# Reading a nanobody interface on a DUF4440 protein

Our target is a DUF4440 domain-containing protein from Bacteroidota, possibly just one domain of it: MSSIILNEQKILDIENQLREAMQKSDVGILDQLLHDDLLFVLSDGEVITKEMDLETHRSGNLVLEEITSSIDSVKQIGENVVVTLSSKIKGKMLEQNFEGNFRYLRVWKMFDGQLKVIAGSCVAI

Our starting binder is this nanobody: QVQLQESGGGLVQPGGSLRLSCAASGTKVVYNLMGWYRQAPGKERELVASINFLGITVYAESVEGRFTISRDNVKNTLYLQMNSLKPEDTAMYYCRDMETKSWGQGTQVTVSS

Computed backbone of the complex, before any changes:
């Protein structure tokens, strides 16, 4: 079976689209890439929803200036694709600079021909 | 309508610990850039620690390694764990919602033998 190999480039592309949408605070693209019932665990253990994530971008107070990512693994499990990646993030919230390094896990699932994130987590590294 | 209520201040010996709490209403601490500030007598308020939506923290150099900011979504509460306290940490400590520019009333921390 070669389906996951054929989908790996698509996963690289969709992860890049997500990264670019986050850097541009493109709420429209983020809304398309995130499932409505998404749950995400932040590095401090807090759980956030899609609505919470979109609102922080919509406010304009969070600016992600640099996101450098490297995919660590991609695993297809049925119609789900589990991705792990390492990211360095630099940005501002209001006037305050921040940076951090994180290991992410994201689960993508196909819905009507469109991949959406349904779950994820990150830890500080 | 943002209300911020600090608690947990007090008198403590050098080297001791305190945990400050800030109960919030009219705002969500997990959405906003939240911070702890302090003001010693005769000085201006200074940022001590902040935490943003992503959970990323920033600390003043004078407290890094000794203080830890955290939050609890369910209780809508911001915390400051203060360890290895020094006399120069003596100040009124304020919780701030940095997006709405709202302040709490403050809680006094005094580090003295």
């Amino acid at each position: 079976m070669s389906s996951i190999i054929l989908n790996e480039q698509k996963i690289l592309d969709i992860e890049n689209q997500l990264r670019e949408a986050m850097q541009k605070s493109d709420v429209g693209i983020l809304d398309q890439l995130l499932h409505d019932d998404l749950l995400f665990v932040l590095s401090d253990g807090e759980v956030i929803t899609k609505e919470m994530d979109l609102e922080t971008h919509r406010s304009g107070n969070l600016v992600l200036e640099e996101i450098t990512s490297s995919i660590d693994s991609v695993k297809q499990i049925g119609e789900n694709v589990v991705v792990t990646l390492s990211s360095k993030i630099k940005g501002k919230m209001l006037e305050q600079n921040f940076e951090g390094n994180f290991r992410y896990l994201r689960v993508w699932k196909m819905f009507d021909g469109q991949l959406k994130v349904i779950a994820g987590s990150c830890v500080a590294i | 309508q943002v209300q911020l209520q600090e608690s947990g201040g007090g008198l403590v010996q050098p080297g001791g610990s305190l945990r400050l709490s800030c109960a919030a209403s009219g705002t969500k601490v997990v959405y906003n850039l939240m911070g702890w500030y302090r003001q010693a007598p005769g000085k201006e308020r200074e940022l001590v620690a902040s935490i943003n939506f992503l959970g990323i923290t920033v600390y003043a150099e004078s407290v890094e390694g000794r203080f830890t900011i955290s939050r609890d979504n369910v209780k809508n509460t911001l915390y400051l764990q203060m360890n290895s306290l020094k006399p120069e940490d003596t100040a009124m400590y304020y919780c701030r919602d940095m997006e709405t520019k709202s302040w709490g009333q403050g809680t006094q921390v005094t580090v003295s033998s």

The site combines an acidic edge at target D44 and E46, a helix carrying M52, D53 and T56, and a hydrophobic stretch including L62, M93, L94, F98 and F102. The nanobody meets it largely through CDR2. Residues are numbered sequentially along each chain, without an antibody numbering scheme. Every structure and outcome here is a computational prediction, not a measurement.

## CDR2 and the target's helix

We begin with L54Y and M98V. Binder L54, in CDR2, rests on target L62 and F98, while binder M98, in CDR3, only grazes target L94 and Q96. The result is a large predicted gain, and both swaps enter the current lead.

The pose shifts. Y54 lies against target L42, I48, T56 and L62 and hydrogen-bonds to D53, while binder V98 settles on target L94. Binder L47 also reaches L94, though binder S50 loses its hydrogen bond to target Q96. Tyrosine plausibly suits a nonpolar patch with an acid at its rim, but the two swaps share the credit.

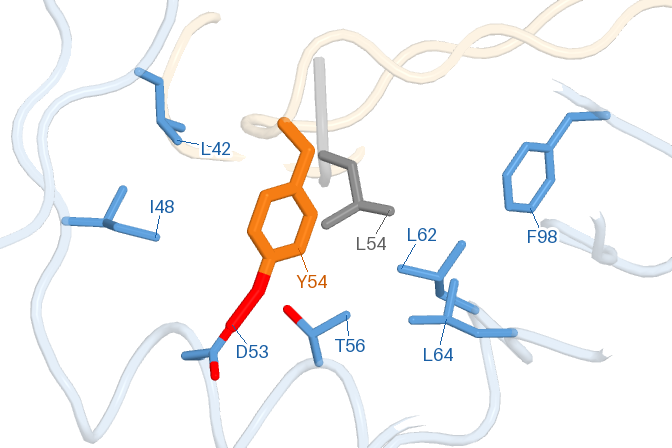
L54Y near target L42, I48, D53, T56 and L62, with the old side chain gray, the new one orange and target residues blue. The close-ups each come from a single predicted structure, whose polar contacts are dashed; a bond that most other predictions lack is treated as absent in the text.

Next come F53Y and Y54S. Binder F53 touches target I48 and M52, and Y54 holds the patch we just saw. This is expected to be a much weaker binder. No reliable pose emerges, but serine is probably too small to replace the ring.

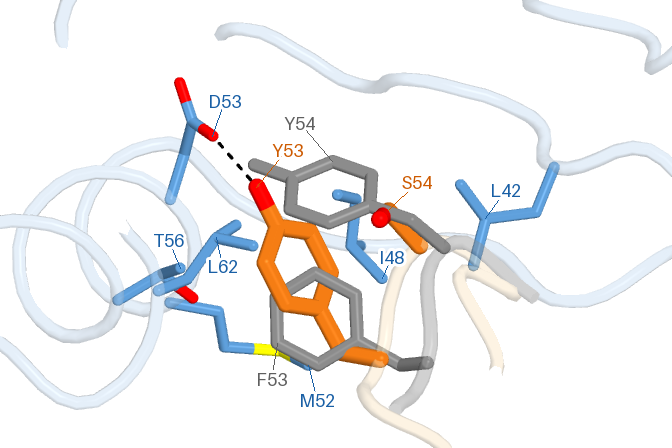
F53Y and Y54S near target L42, I48, M52 and D53.

Now take S50R and V58I, both in CDR2. Binder S50 brushes target M93 and L94, and V58 sits on M93, Q96 and F98. The pair is computed to be strongly unfavorable. The binder cannot be placed with confidence; a long, charged arginine may fit poorly beside those hydrophobic residues.

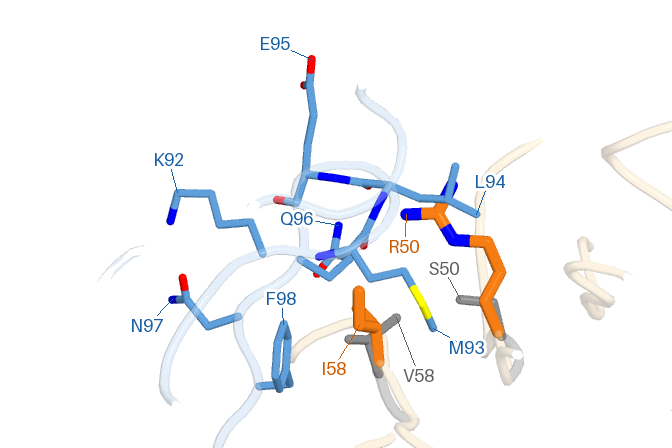
V58I and S50R superimposed on the earlier pose, near target M93, L94, Q96 and F98.

The following step combines Y54Q, at the tyrosine bonded to target D53, with T57M, at a CDR2 residue that skims target M93 and F98. We get a large predicted loss, with no dependable pose. Glutamine can donate a hydrogen bond, but it lacks the broad ring face this patch seems to favor.

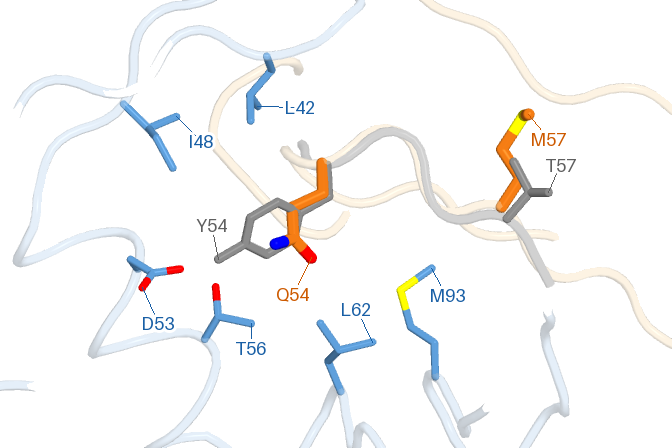
Y54Q and T57M near target L42, I48, D53 and M93.

## Around target M93 and the helix

What about L33A with V58F? Binder L33, in CDR1, touches target N61, M93 and L94, and V58 covers M93, Q96 and F98. Binding is expected to be far weaker. The nanobody lands elsewhere, with A33 on target Q114 and F58 on L6, M110 and L115. Shrinking one side chain while enlarging the other may spoil the original fit.

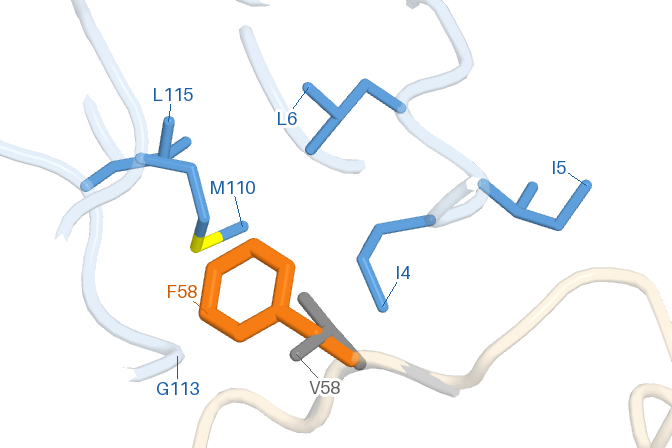
V58F, with the two binders superimposed, near target L6, M110 and L115.

We turn to F53M and T57I. Binder F53 leans on target I48 and M52, and T57 has only glancing contact with M93 and F98. The pair is computed to be favorable, and both swaps join the current lead. M53 and I57 keep the same partners, so the contacts don't explain the gain. Flexible methionine may simply nestle better than a rigid ring.

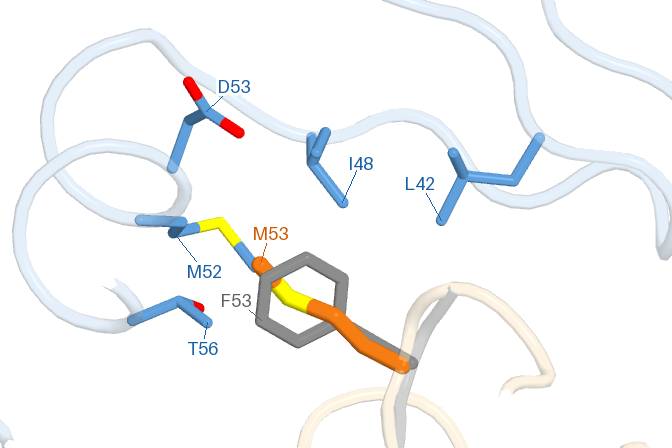
F53M near target L42, I48 and M52.

Then we introduce charges, L33D and Y54R, replacing the binder's leucine on target M93 and L94 and its tyrosine by D53. The predicted loss is large, and no convincing pose remains. Arginine could pair with D53, but both charges would face mostly nonpolar surroundings, where shedding water is likely to be costly.

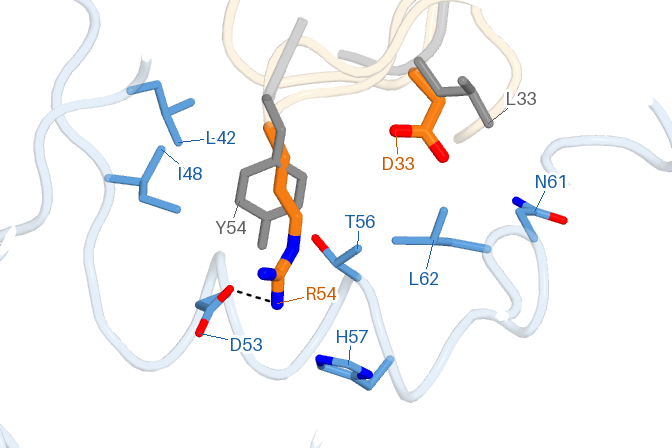
Y54R and L33D near target L42, I48, D53 and N61.

At the same two binder positions, we try L33I and Y54L. This too is expected to be a much weaker binder. I33 keeps target N61, M93 and L94, whereas L54 barely reaches L42 and L62 and cannot hydrogen-bond to D53. That points toward position 54, where hydrophobicity alone seems insufficient.

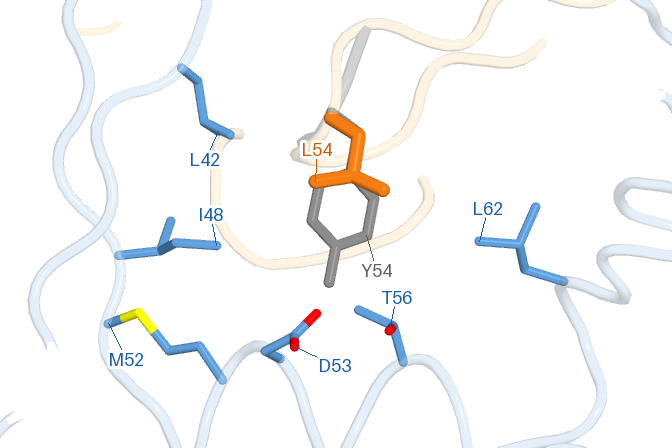
Y54L near target L42, I48, D53 and L62.

Now consider N52S and Y54K. Binder N52, in CDR2, lies on target M93, and Y54 still spans L42, I48, T56 and L62. The combination is computed to be strongly unfavorable.

S52 retains target M93. K54 forms a salt bridge with target D53, hydrogen-bonds to H57 and touches T56, but gives up L42, I48 and L62. Binder Y31 also loses a hydrogen bond to target E46. A salt bridge apparently cannot make up for the lost packing.

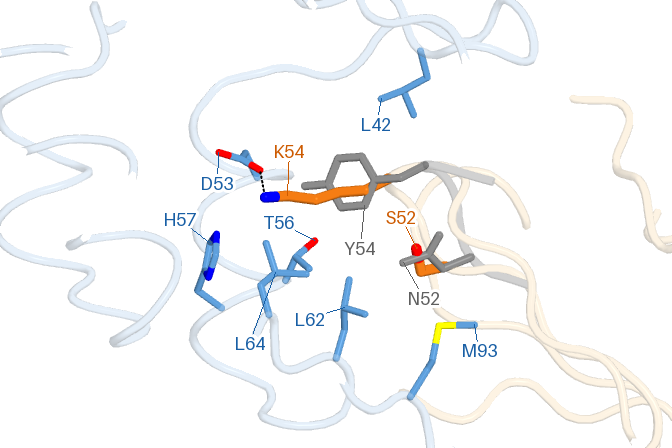
Y54K and N52S near target D53, T56, H57 and M93.

## The acidic edge and its neighbors

This step makes three swaps: V30S and Y31L in CDR1, and G55E in CDR2. Binder V30 touches target E46, Y31 hydrogen-bonds to E46 and rests on M52, and G55 has no lasting contact. Together they give a predicted gain, and all three go into the current lead.

S30 now hydrogen-bonds to target E46, while L31 keeps the packing on E46 and M52. Binder K28 gains a salt bridge to E46, and binder I56 reaches target F102. In exchange, Y54 leaves target L62 and binder N73 loses its bond to E46. The new polar partners for E46 may drive the gain. E55 sits near target D44, a like charge, so we shouldn't assume it helps.

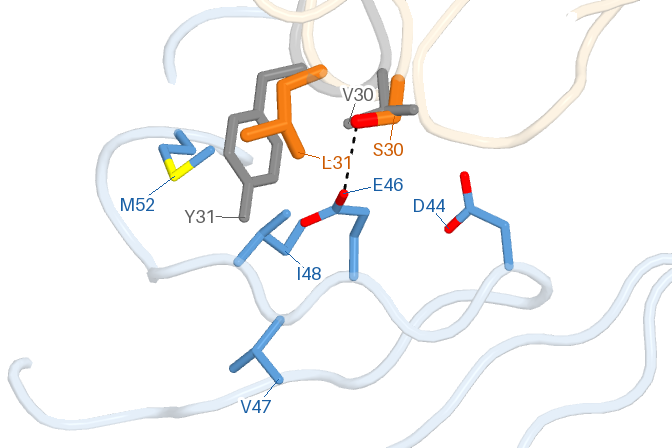
Y31L and V30S near target D44, E46 and M52.

Next are N52F and M53F. Binder N52 touches target M93, and binder M53 now lies on target L42, I48 and M52. The predicted loss is large. F52 adds target T56 and L62, but F53 lets go of target M52, Y54 loses T56, and binder I56 loses F102. Binder E55 does find a hydrogen bond to target S43. The added rings may displace neighbors that already fit.

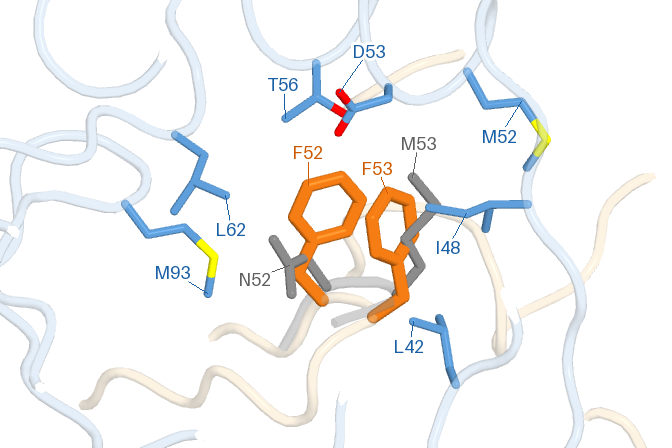
M53F and N52F near target L42, I48, T56 and M93.

We move to S30K, L31R and V58Y. Binder S30 and L31 both meet target E46, and V58 sits on M93, Q96 and F98. Much weaker binding is expected, and the pose is unresolved. Positive charges near an acid sound attractive, but these long side chains may not fit, and tyrosine may crowd position 58.

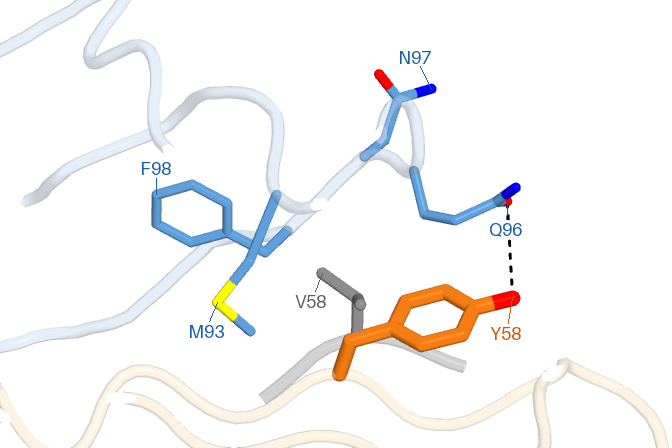
V58Y near target M93, Q96 and F98.

## The patch at target F98 and F102

Here we combine L31T, I56Y and Y59R. Binder L31 touches target E46 and M52; in CDR2, I56 lies among L62, M93, F98 and F102, and Y59 grazes Q96. The set is computed to be unfavorable. T31 and R59 keep the same partners, and Y56 even adds target L64, so the contacts offer no clear explanation.

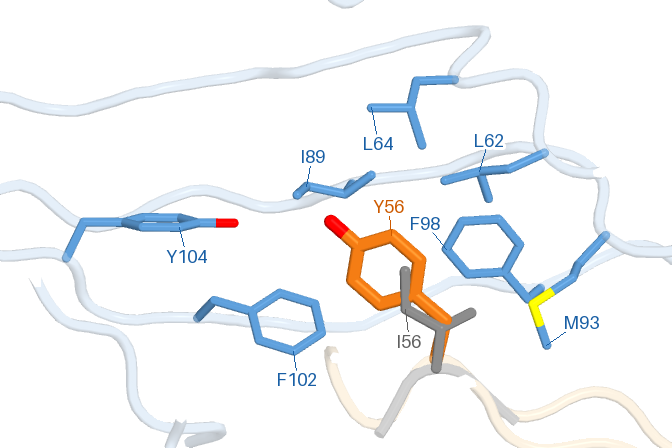
I56Y near target L62, L64, M93, F98 and F102.

Another step pairs I56Y, in that same patch, with K28Q, at the binder lysine that bridges to target E46. The outcome is a predicted loss. Q28 makes no steady contact, while Y56 keeps isoleucine's partners. Losing the salt bridge probably costs something, although the tyrosine, common to both steps, may contribute.

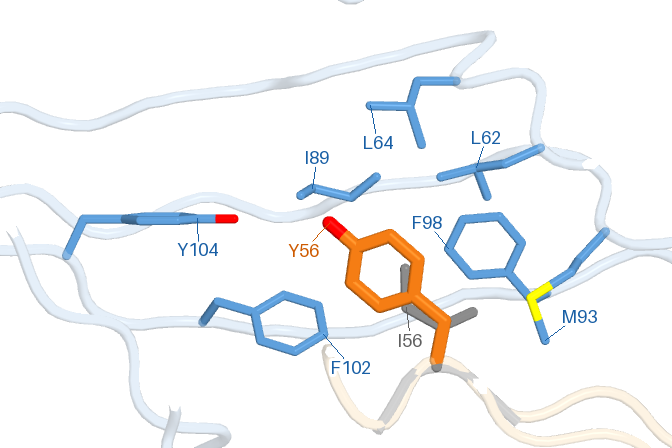
I56Y among target L62, M93, F98 and F102.

## Across the site, from D44 to L94

Now for K28R, Y54D and E55D. Binder K28 pairs with target E46, Y54 bonds to D53, and E55 lies near D44. The trio is computed to be strongly unfavorable. R28 preserves the salt bridge and D55 hydrogen-bonds to target S43, but D54 only brushes L42 and F102. The likeliest cause is trading the ring for a short acid near target D53.

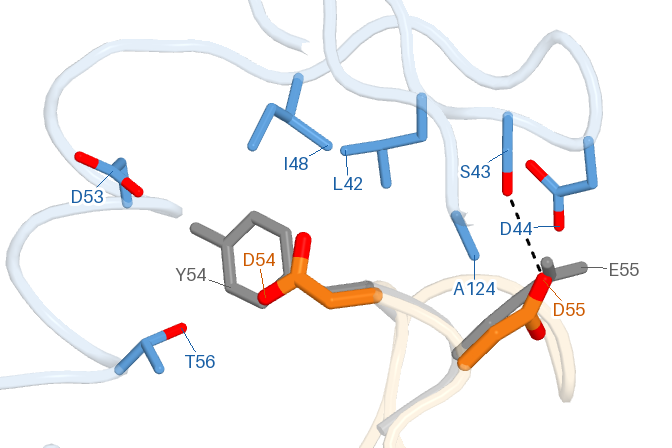
Y54D and E55D near target L42, S43, D44 and D53.

With I56F and V58Y, we replace two branched binder side chains that share target M93 and F98. This is expected to be a far weaker binder. F56 extends to target L64 and I89, yet Y58 keeps only Q96. Touching more residues at one position evidently need not help, and the neighboring rings may compete for room.

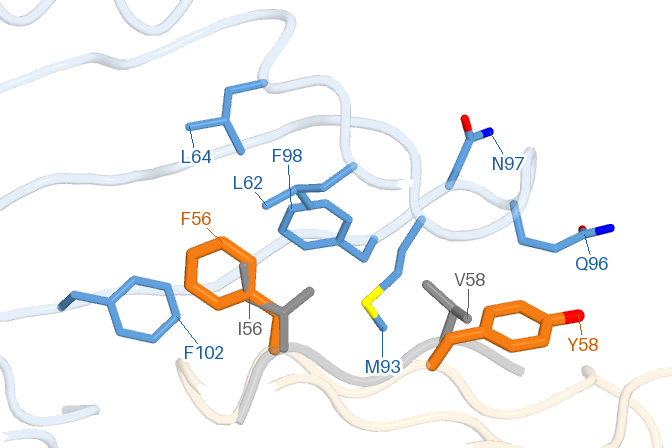
I56F and V58Y near target L62, M93, Q96, F98 and F102.

Then come L31M and N52R, where binder L31 rests on target E46 and M52, and binder N52 on target M93. We see a large predicted loss, without a trustworthy pose. A bulky charge beside M93 is a plausible cause, though we can't separate the swaps.

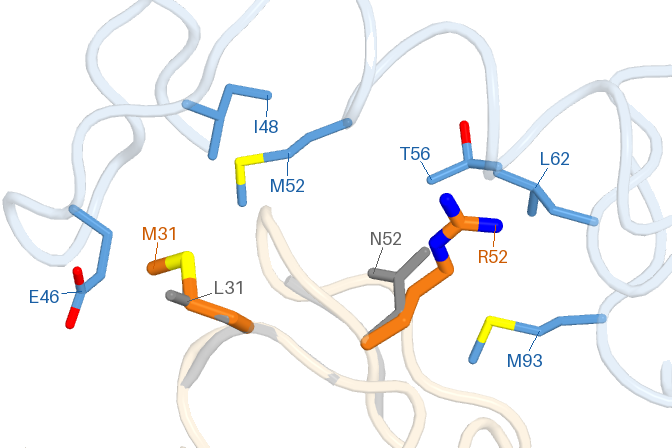
L31M and N52R superimposed on the earlier pose, near target E46, M52 and M93.

Consider I51F with N52S. Binder I51, in CDR2, hardly reaches target M93, while N52 sits against it. Weaker binding is expected. Both keep those contacts, and Y54 regains target L62, so the interface leaves this unexplained. The cause might lie in the loop's own shape.

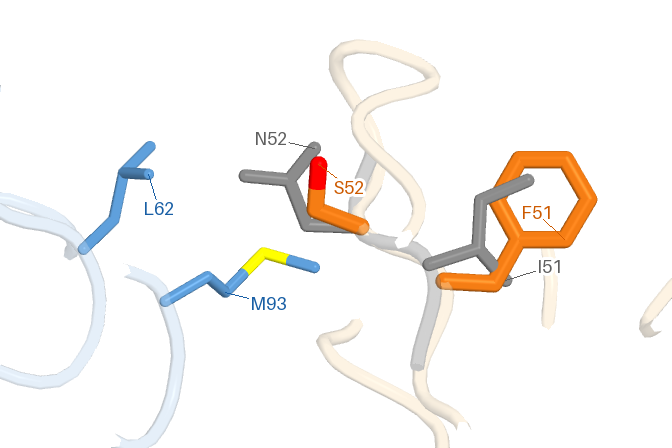
N52S and I51F near target L62 and M93.

We also try K28T, L33F and S50T. Binder K28 bridges to target E46, L33 covers N61, M93 and L94, and S50 skims M93 and L94. The combination is computed to be strongly unfavorable, and no credible pose is found. Threonine cannot keep the salt bridge, and the larger residues at 33 and 50 may crowd the surface.

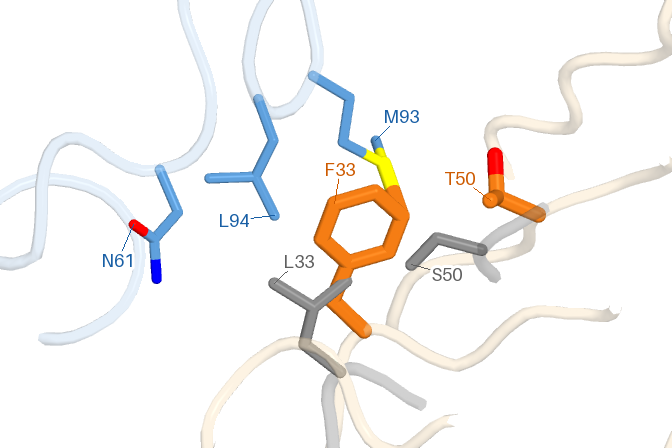
L33F and S50T near target N61, M93 and L94.

## What this target wants

The best design overall carries V30S, Y31L, F53M, L54Y, G55E, T57I and M98V: QVQLQESGGGLVQPGGSLRLSCAASGTKVSLNLMGWYRQAPGKERELVASINMYEIIVYAESVEGRFTISRDNVKNTLYLQMNSLKPEDTAMYYCRDVETKSWGQGTQVTVSS

Its interface is predicted with confidence, and it is expected to be a much stronger binder than the start.

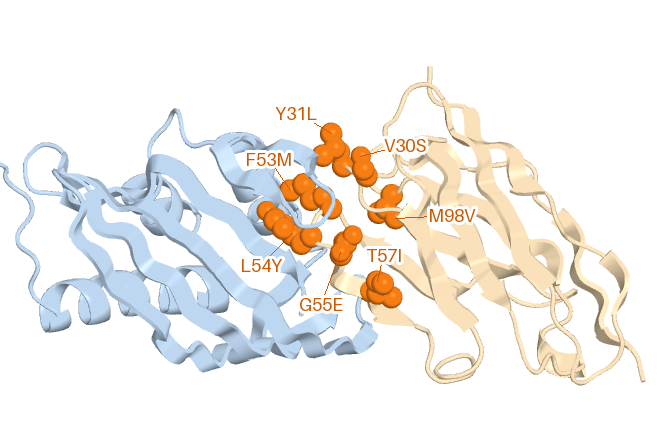
The whole final complex, with the target pale blue, the binder pale orange and side chains that differ from the start as orange spheres.

Because the swaps came in groups, each preference is an inference. The predictions most consistently favor tyrosine at binder position 54, with its ring on target L42, I48 and T56 and its hydroxyl on D53. Beside it, they favor flexible methionine at 53.

On the hydrophobic stretch, they favor moderate aliphatic side chains: binder L33, L47, I56, V58 and V98, spread over target L62, M93, L94, F98 and F102. Binder S50 and N52 appear best left alone.

At the acidic edge, they favor a positive charge at binder 28 and a small hydrogen-bond donor at 30, both facing target E46, with L31 on target M52. Framework R71 and N73 supply a salt bridge and a hydrogen bond to target D44.

The predictions argue against replacing Y54, putting rings at binder 33, 52, 56 or 58, and placing charges against the nonpolar surface around target M93.